The target is the flagellar assembly factor FliW, from an unclassified member of candidate division Zixibacteria; the sequence may cover just one domain.

Target sequence: MRLFTTRFGELDVSEKEIITFKDGILGLENLTRYLILRPPESQPLAWFQSTDKPEIALPVISLQFINLNYELDLDPKSEKDLELKRGGQLEAYFVVYLGKEHGSSQVNLATPIVVNPASRLGKQVLQERKQQPSRFNLLELLE

Starting design, a 71-residue minibinder: DLAEAVEILGLLLALLANQGKLTDKERRKFKKRLGKIARKVAKAKDEESKRKLAREIKKYRQDLEEAARSN

Predicted starting complex, target first:
């Protein structure tokens, strides 16, 4: 299908690539369908591009790039909502707040976005027990 | 946006260095070069200067990725 985006222009994408967030993402709960875009010039960031609103693209960083022993804690309800199968693998991302000054970007470690690629479902989860900061310097996490 | 692009390059540099894909000498050289680009971006006011900086940013990324592949 053809998708128009404000940031990335026109894209030709497969409907198989669309991730559904049944509860949406914090602050954007009415937007439930996203593509994960990885433009070469945006590395190490990825973008969650809304398929419904061309102007909405959220920058994210994958947990795999974080230099931190981060344990993702999923309750049974979240596992059910993601349709996680035994032996299944999940992807985790953090929303990035891009700074205007060098080294000033921040991440929200308290509310990771979890994606099950097998079911094409995503959910933003709260990490209450770990008391993770809602804003942490991203450069420090990558070093 | 040039400032955004510079910020993203700083993140890439940090990631590649942490993954052991750059020598300490390369990391310091790229960090210094990025600082110079960032100062130019902060001062750029006309479209010709901005276009030149966009090309510098693209070249920086190419050079950085090449260095990371070589290690």
């Amino acid at each position: 299908m053809r998708l128009f985006t404000t940031r990335f222009g026109e894209l030709d994408v497969s409907e198989k690539e669309i991730i559904t967030f049944k509860d949406g993402i914090l602050g954007l709960e009415n937007l439930t369908r996203y593509l994960i875009l990885r433009p070469p010039e945006s590395q190490p960031l990825a973008w969650f591009q809304s398929t419904d609103k061309p102007e909405i693209a959220l920058p994210v960083i994958s947990l795999q790039f974080i230099n931190l022993n981060y344990e993702l804690d999923l309750d049974p309800k979240s596992e059910k909502d993601l349709e996680l199968k035994r032996g299944g693998q999940l992807e985790a991302y953090f929303v990035v707040y891009l700074g205007k000054e060098h080294g000033s970007s921040q991440v929200n470690l308290a509310t990771p976005i979890v994606v099950n690629p097998a079911s094409r479902l995503g959910k933003q989860v709260l990490q209450e027990r770990k008391q993770q900061p809602s804003r942490f310097n991203l450069l420090e996490l990558l070093e | 946006d040039l400032a955004e692009a510079v910020e993203i390059l700083g993140l890439l540099l940090a990631l590649l260095a942490n993954q052991g894909k750059l020598t300490d000498k390369e990391r310091r050289k790229f960090k210094k070069r990025l600082g110079k680009i960032a100062r130019k971006v902060a001062k750029a006011k006309d479209e010709e200067s901005k276009r030149k900086l966009a090309r510098e940013i693209k070249k920086y990324r190419q050079d950085l990725e090449e260095a990371a592949r070589s290690n």

Nothing here is measured by experiment: all structures and binding effects are computational predictions.

The binder meets the target mainly through its first helix. Its Glu4 forms a salt bridge with target Arg7 and rests against Leu98, while its Glu7 hydrogen-bonds to the target loop from Gly103 to Ser105. Binder Ile8, Leu11, Leu12 and Leu15 cover a largely nonpolar surface that includes target Pro44, Leu45, Phe65, Leu138, Leu139 and Leu142. Binder Asn18 touches target Glu143, and Arg61 reaches from the third helix to the target backbone at Pro40, Glu41 and Gln43.

Each candidate makes one change to the reference, the best design so far, which is initially this starting design.

## Candidate 1: E4D

Were the binder to take on E4D, the predicted result would be a loss of binding. Aspartate keeps the negative charge but is one methylene shorter. The salt bridge to target Arg7 disappears and Leu98 is only grazed, suggesting that the charge needs glutamate's reach. Binder Glu7 gains a contact with target Gly103, which does not compensate.

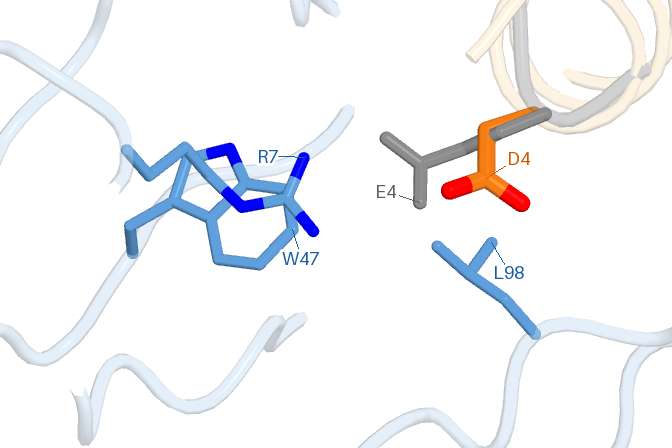
E4D near target Arg7, Trp47 and Leu98, with the old side chain gray, the new one orange and the target's residues blue. Dashes in these pictures mark polar contacts in a single prediction; the description keeps to bonds found in a majority of the models.

## Candidate 2: V6G

Here V6G sharply lowers predicted binding. Val6, in the binder's first helix, only brushes target His102, and the glycine variant cannot be placed on the target with confidence. So small a contact hardly explains the loss. Glycine's flexibility may destabilize the helix just before Glu7.

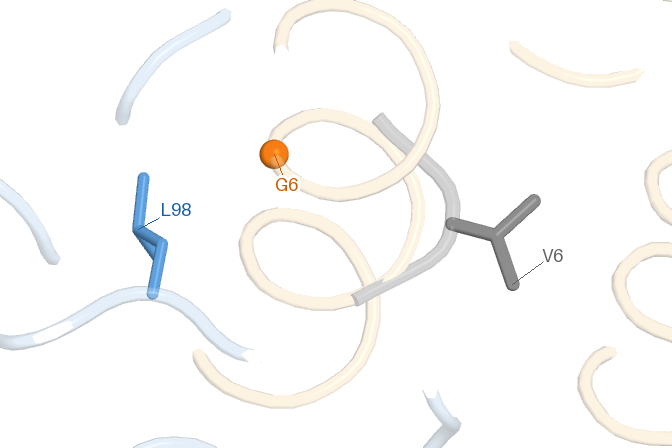
V6G near target Leu98, with the variant laid onto the earlier design's pose.

## Candidate 3: I8L

Given I8L, the model would expect binding that is about unaltered. Binder Ile8 lies against target Ser42 and Leu45; leucine keeps only Leu45. Binder Leu15 also loses target Pro44, and binder Arg61 its hydrogen bond to the Gln43 backbone. A similarly sized aliphatic group seems sufficient, and the reference keeps isoleucine.

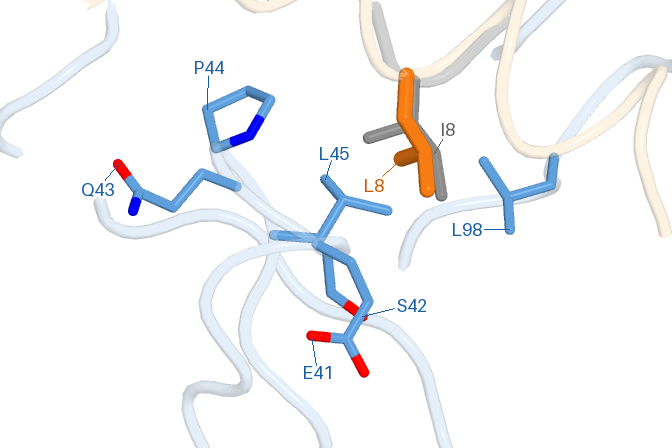
I8L beside target Ser42, Pro44 and Leu45.

## Candidate 4: E4R

With E4R, the binder would be expected to lose binding strength. Reversing the charge removes both the salt bridge to target Arg7 and the packing against Leu98. The new arginine lies against target Lys100 instead, probably a poor exchange in an already positive neighborhood.

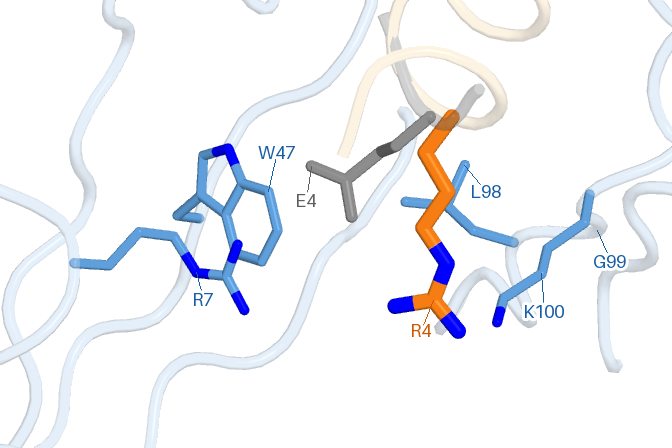
E4R among target Arg7, Leu98 and Lys100.

## Candidate 5: E4Q

Here E4Q lowers computed binding. Glutamine has glutamate's length without its charge, so it forms no salt bridge with target Arg7, and it scarcely reaches Leu98. Together, the changes at binder position 4 suggest that both length and negative charge matter. Glu4 stays.

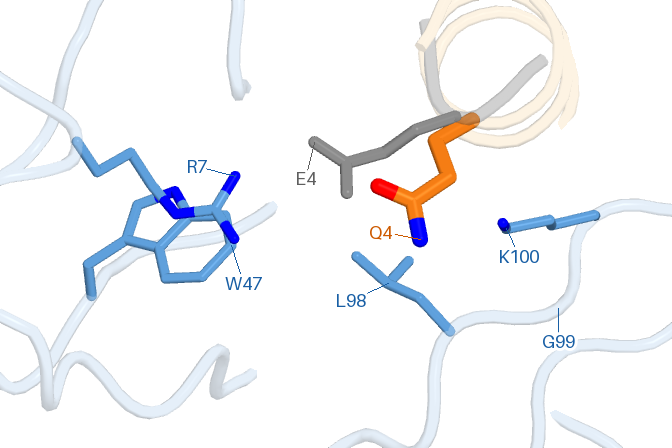
E4Q near target Arg7, Trp47 and Leu98.

## Candidate 6: I8W

Given I8W, the model would expect binding that is greatly diminished. Tryptophan retains target Ser42 and Leu45 and adds Trp47, but other binder residues give ground: Glu4 loses its packing on Leu98, Glu7 its packing on Ser105, and Arg61 its bond to the Gln43 backbone. The bulky ring probably shifts the helix in a space that suits isoleucine or leucine.

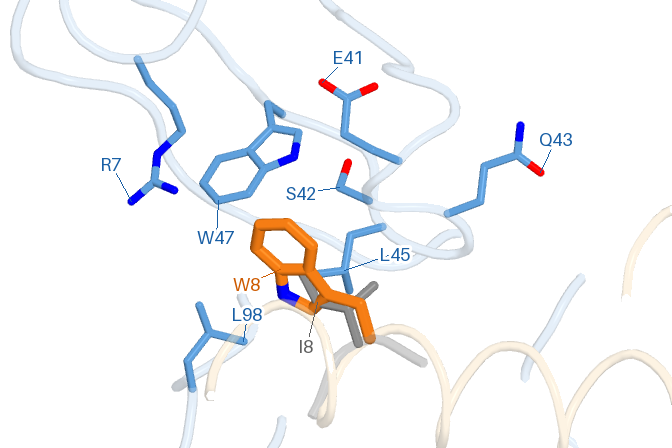
I8W with target Ser42, Leu45 and Trp47.

## Candidate 7: L11Y

Were the binder to take on L11Y, the predicted result would be a large loss of binding. Binder Leu11 sits among target Pro44, Leu138, Leu139 and Leu142. Tyrosine keeps these and hydrogen-bonds to the backbone and side chain of Ser105, against which binder Glu7 no longer packs. The new bonds may not repay the cost of burying a hydroxyl at the edge of this nonpolar pocket.

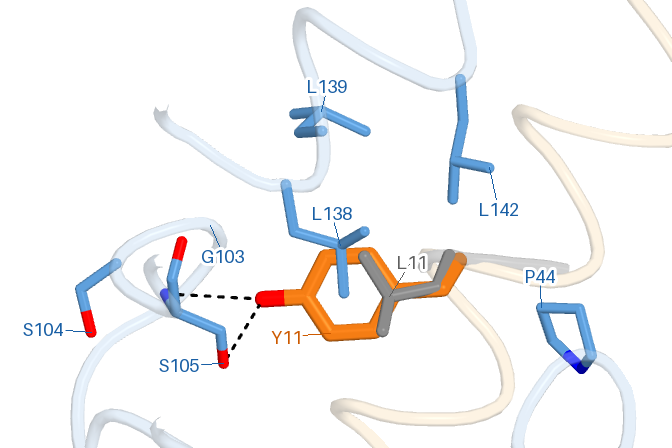
L11Y among target Pro44, Ser105, Leu138, Leu139 and Leu142.

## Candidate 8: L15A

Here L15A keeps predicted binding roughly steady. Alanine still touches target Pro44 but cannot reach Phe65 as leucine does, and binder Asn18 slips off target Glu143. These contacts apparently contribute little. With no clear gain, the reference retains Leu15.

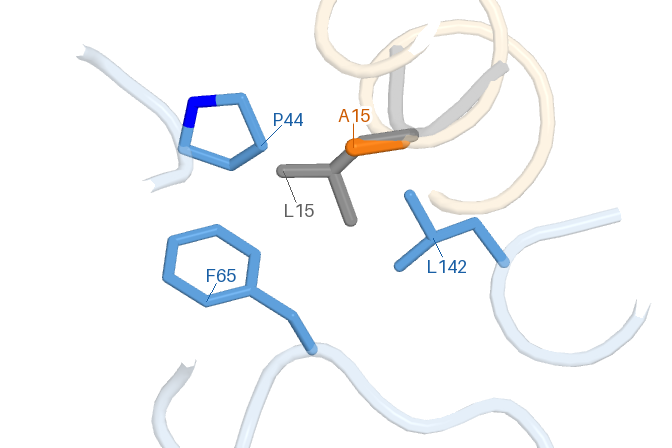
L15A near target Pro44, Phe65 and Leu142.

## Candidate 9: L12A

Given L12A, the model would expect binding that is improved. Binder Leu12 rests on target Pro44, whereas alanine only skims Gln43 and Pro44. The contacts do not explain the gain; perhaps a small, helix-favoring residue lets its neighbors settle more comfortably. L12A enters the reference.

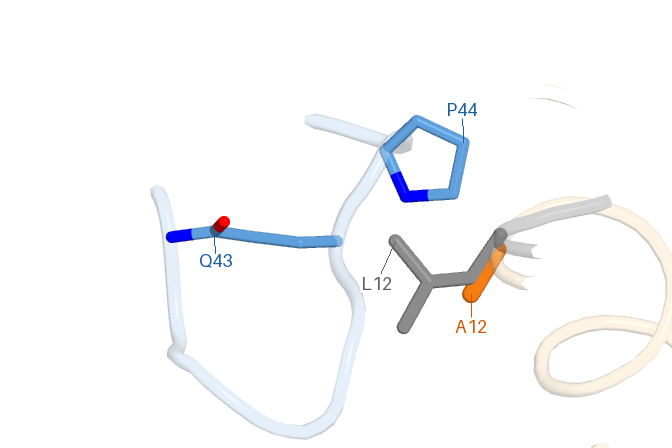
L12A beside target Gln43 and Pro44.

## Candidate 10: N18R

Adding N18R would bring a predicted improvement in binding. In the reference, binder Asn18 simply lies against target Leu142 and Glu143. Arginine keeps those contacts, adds Asn67, and hydrogen-bonds to the backbone of Phe65, Leu141 and Leu142. Its long reach and donor-rich tip likely suit the exposed carbonyls where the target's last helix ends. N18R is carried forward alongside L12A.

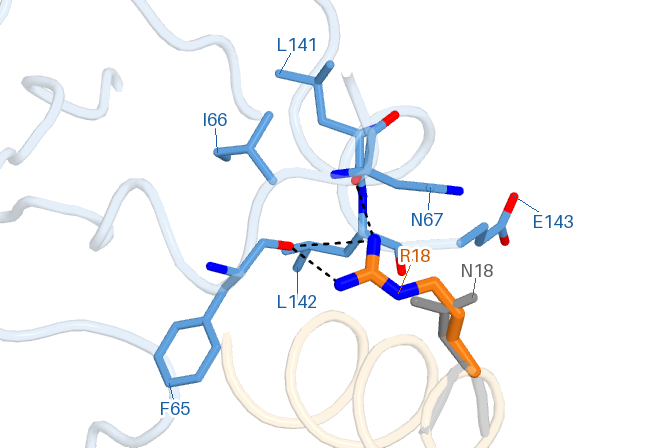
N18R with target Phe65, Asn67, Leu141, Leu142 and Glu143.

## Candidate 11: E7Y

Here E7Y lowers computed binding by a wide margin. Binder Glu7 hydrogen-bonds to the backbone of target Gly103 and Ser105 and to the Ser105 side chain. Tyrosine leans on Leu98, Gly103 and Ser105 but makes none of those bonds. The loop appears to need a carboxylate to accept its hydrogen bonds, and packing is no substitute.

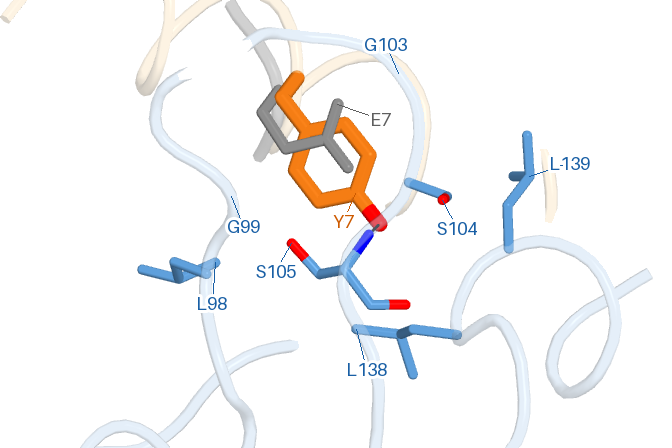
E7Y against target Leu98, Gly103 and Ser105.

## Candidate 12: E7R

Given E7R, the model would expect binding that is much diminished. The binder's new arginine leaves target Gly103 and Ser105, bonding instead to the backbone of Gly99 and Lys100 and touching Glu101. As a hydrogen-bond donor, it presumably cannot satisfy the groups that glutamate serves, and bonds elsewhere on the loop do not replace them.

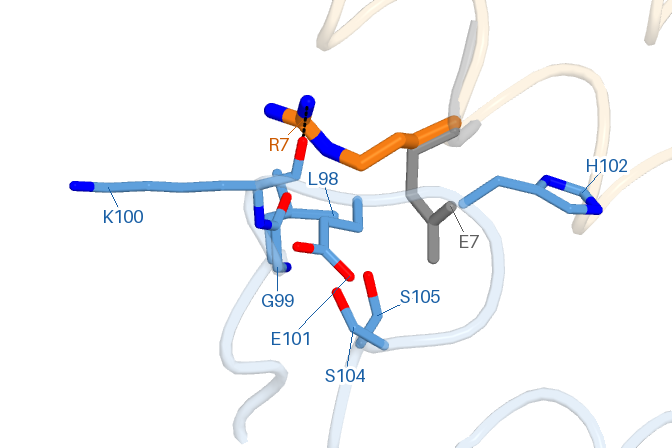
E7R along target Gly99, Lys100, Glu101 and Ser105.

## Candidate 13: L11F

Were the binder to take on L11F, the predicted result would be an improvement in binding. Phenylalanine keeps leucine's contacts with target Pro44, Leu45, Leu138 and Leu142, gives up Leu139, and adds Leu98 and Ser105. Target His102 gains packing from binder Val6 and a hydrogen bond from Glu7, and binder Ala14 meets target Leu142.

The ring seems to fill the pocket better. Binder Glu7 stops packing on Ser105, just as with tyrosine, so the hydroxyl is the likelier cause of tyrosine's loss, although that candidate was built on an earlier reference. L11F joins the reference.

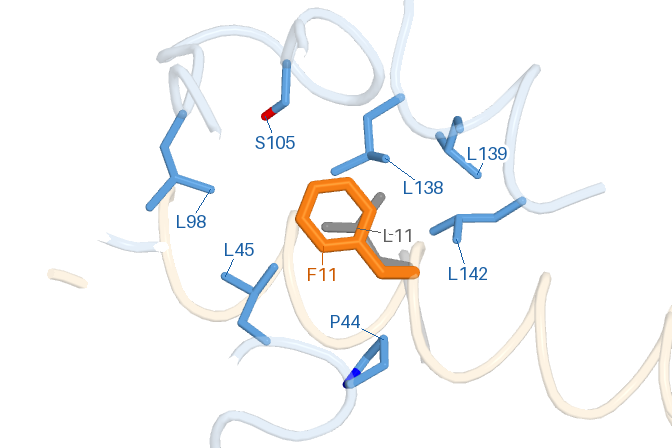
L11F among target Pro44, Leu45, Leu98, Ser105, Leu138 and Leu142.

## Candidate 14: L34E

Here L34E leaves predicted binding about level. Leu34, in the binder's second helix, lies against target His102. Glutamate keeps that contact and adds a hydrogen bond, but His102 loses its bond to binder Glu7 and its contact with Val6. The histidine seems merely to trade partners, and Leu34 stays.

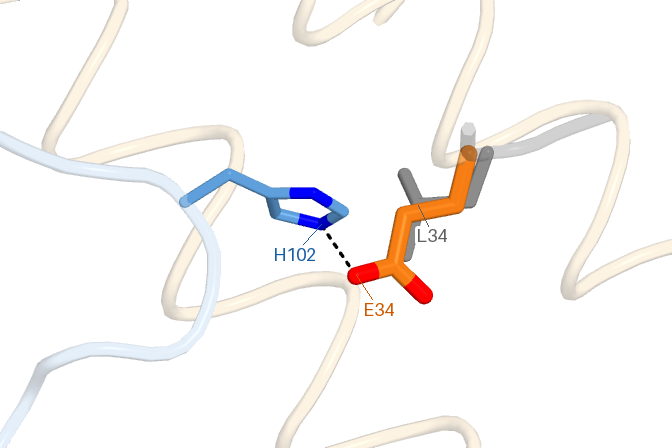
L34E beside target His102.

## Candidate 15: R18Y

Given R18Y, the model would expect binding that is diminished. Tyrosine makes only glancing contact with target Ile66, Asn67 and Leu68, and arginine's backbone hydrogen bonds vanish. Binder Phe11 trades target Leu98 and Leu142 for Val96, Val107 and Leu141, while binder Ala14 loses Leu142. This suggests that Arg18, which is retained, helps hold this end of the helix in place.

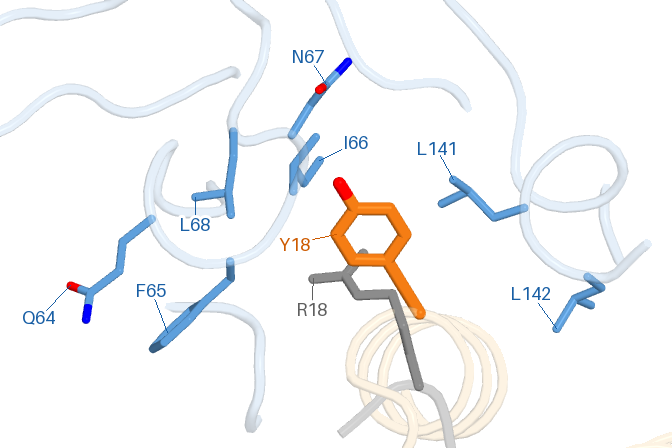
R18Y near target Phe65, Ile66, Asn67, Leu68 and Leu142.

## Candidate 16: E7P

With E7P, the predicted result would be a steep loss of binding. Binder Glu7 now hydrogen-bonds to target His102, Ser105 and the backbone from Gly103 to Ser105. Proline makes none of these bonds and only brushes Leu98, Gly99 and Ser105, while binder Val6 and Ala38 lose His102. Once again the missing carboxylate is the likely cause, and proline may also distort the helix.

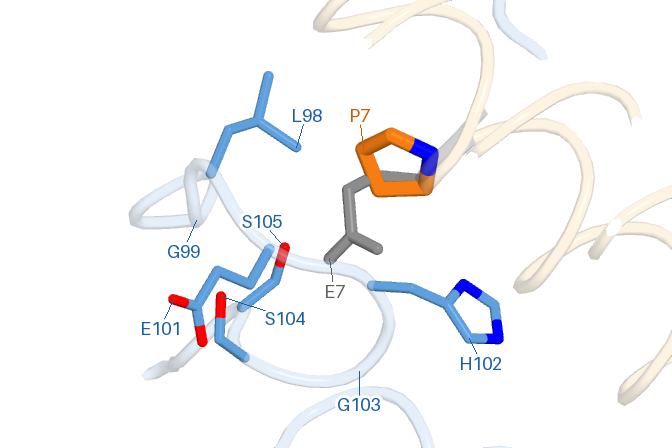
E7P near target Leu98, His102, Gly103, Ser104 and Ser105.

## The final design

The best design overall is candidate 13, which combines L12A, N18R and L11F. It is predicted to bind far better than the starting design, with a confidently modelled interface.

Final sequence: DLAEAVEILGFALALLARQGKLTDKERRKFKKRLGKIARKVAKAKDEESKRKLAREIKKYRQDLEEAARSN

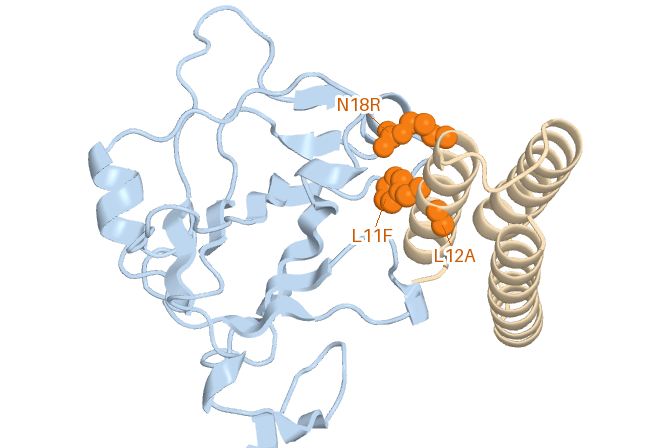
The whole final complex, with the target pale blue, the binder pale orange and the side chains changed from the start shown as orange spheres.

## What this target wants

The predictions favor a helix with a nonpolar center between polar anchors. At one end, binder position 4 needs glutamate's length and charge to pair with target Arg7, and position 7 needs glutamate to engage the loop from His102 to Ser105. At the other, arginine at position 18 reaches the target backbone at Phe65, Leu141 and Leu142.

In the center, the predictions favor phenylalanine at binder position 11, filling the pocket around target Pro44, Leu45, Leu98, Leu138 and Leu142. Position 8 takes isoleucine or leucine, and position 12 does better with alanine than leucine. Position 15 tolerates alanine, and position 34 tolerates glutamate.

The predictions argue against replacing either anchoring glutamate, against glycine at position 6, tryptophan at 8, and tyrosine at 11 or 18. Extra contacts alone are a poor guide: the changes favored here suit their own site while preserving the anchors around them.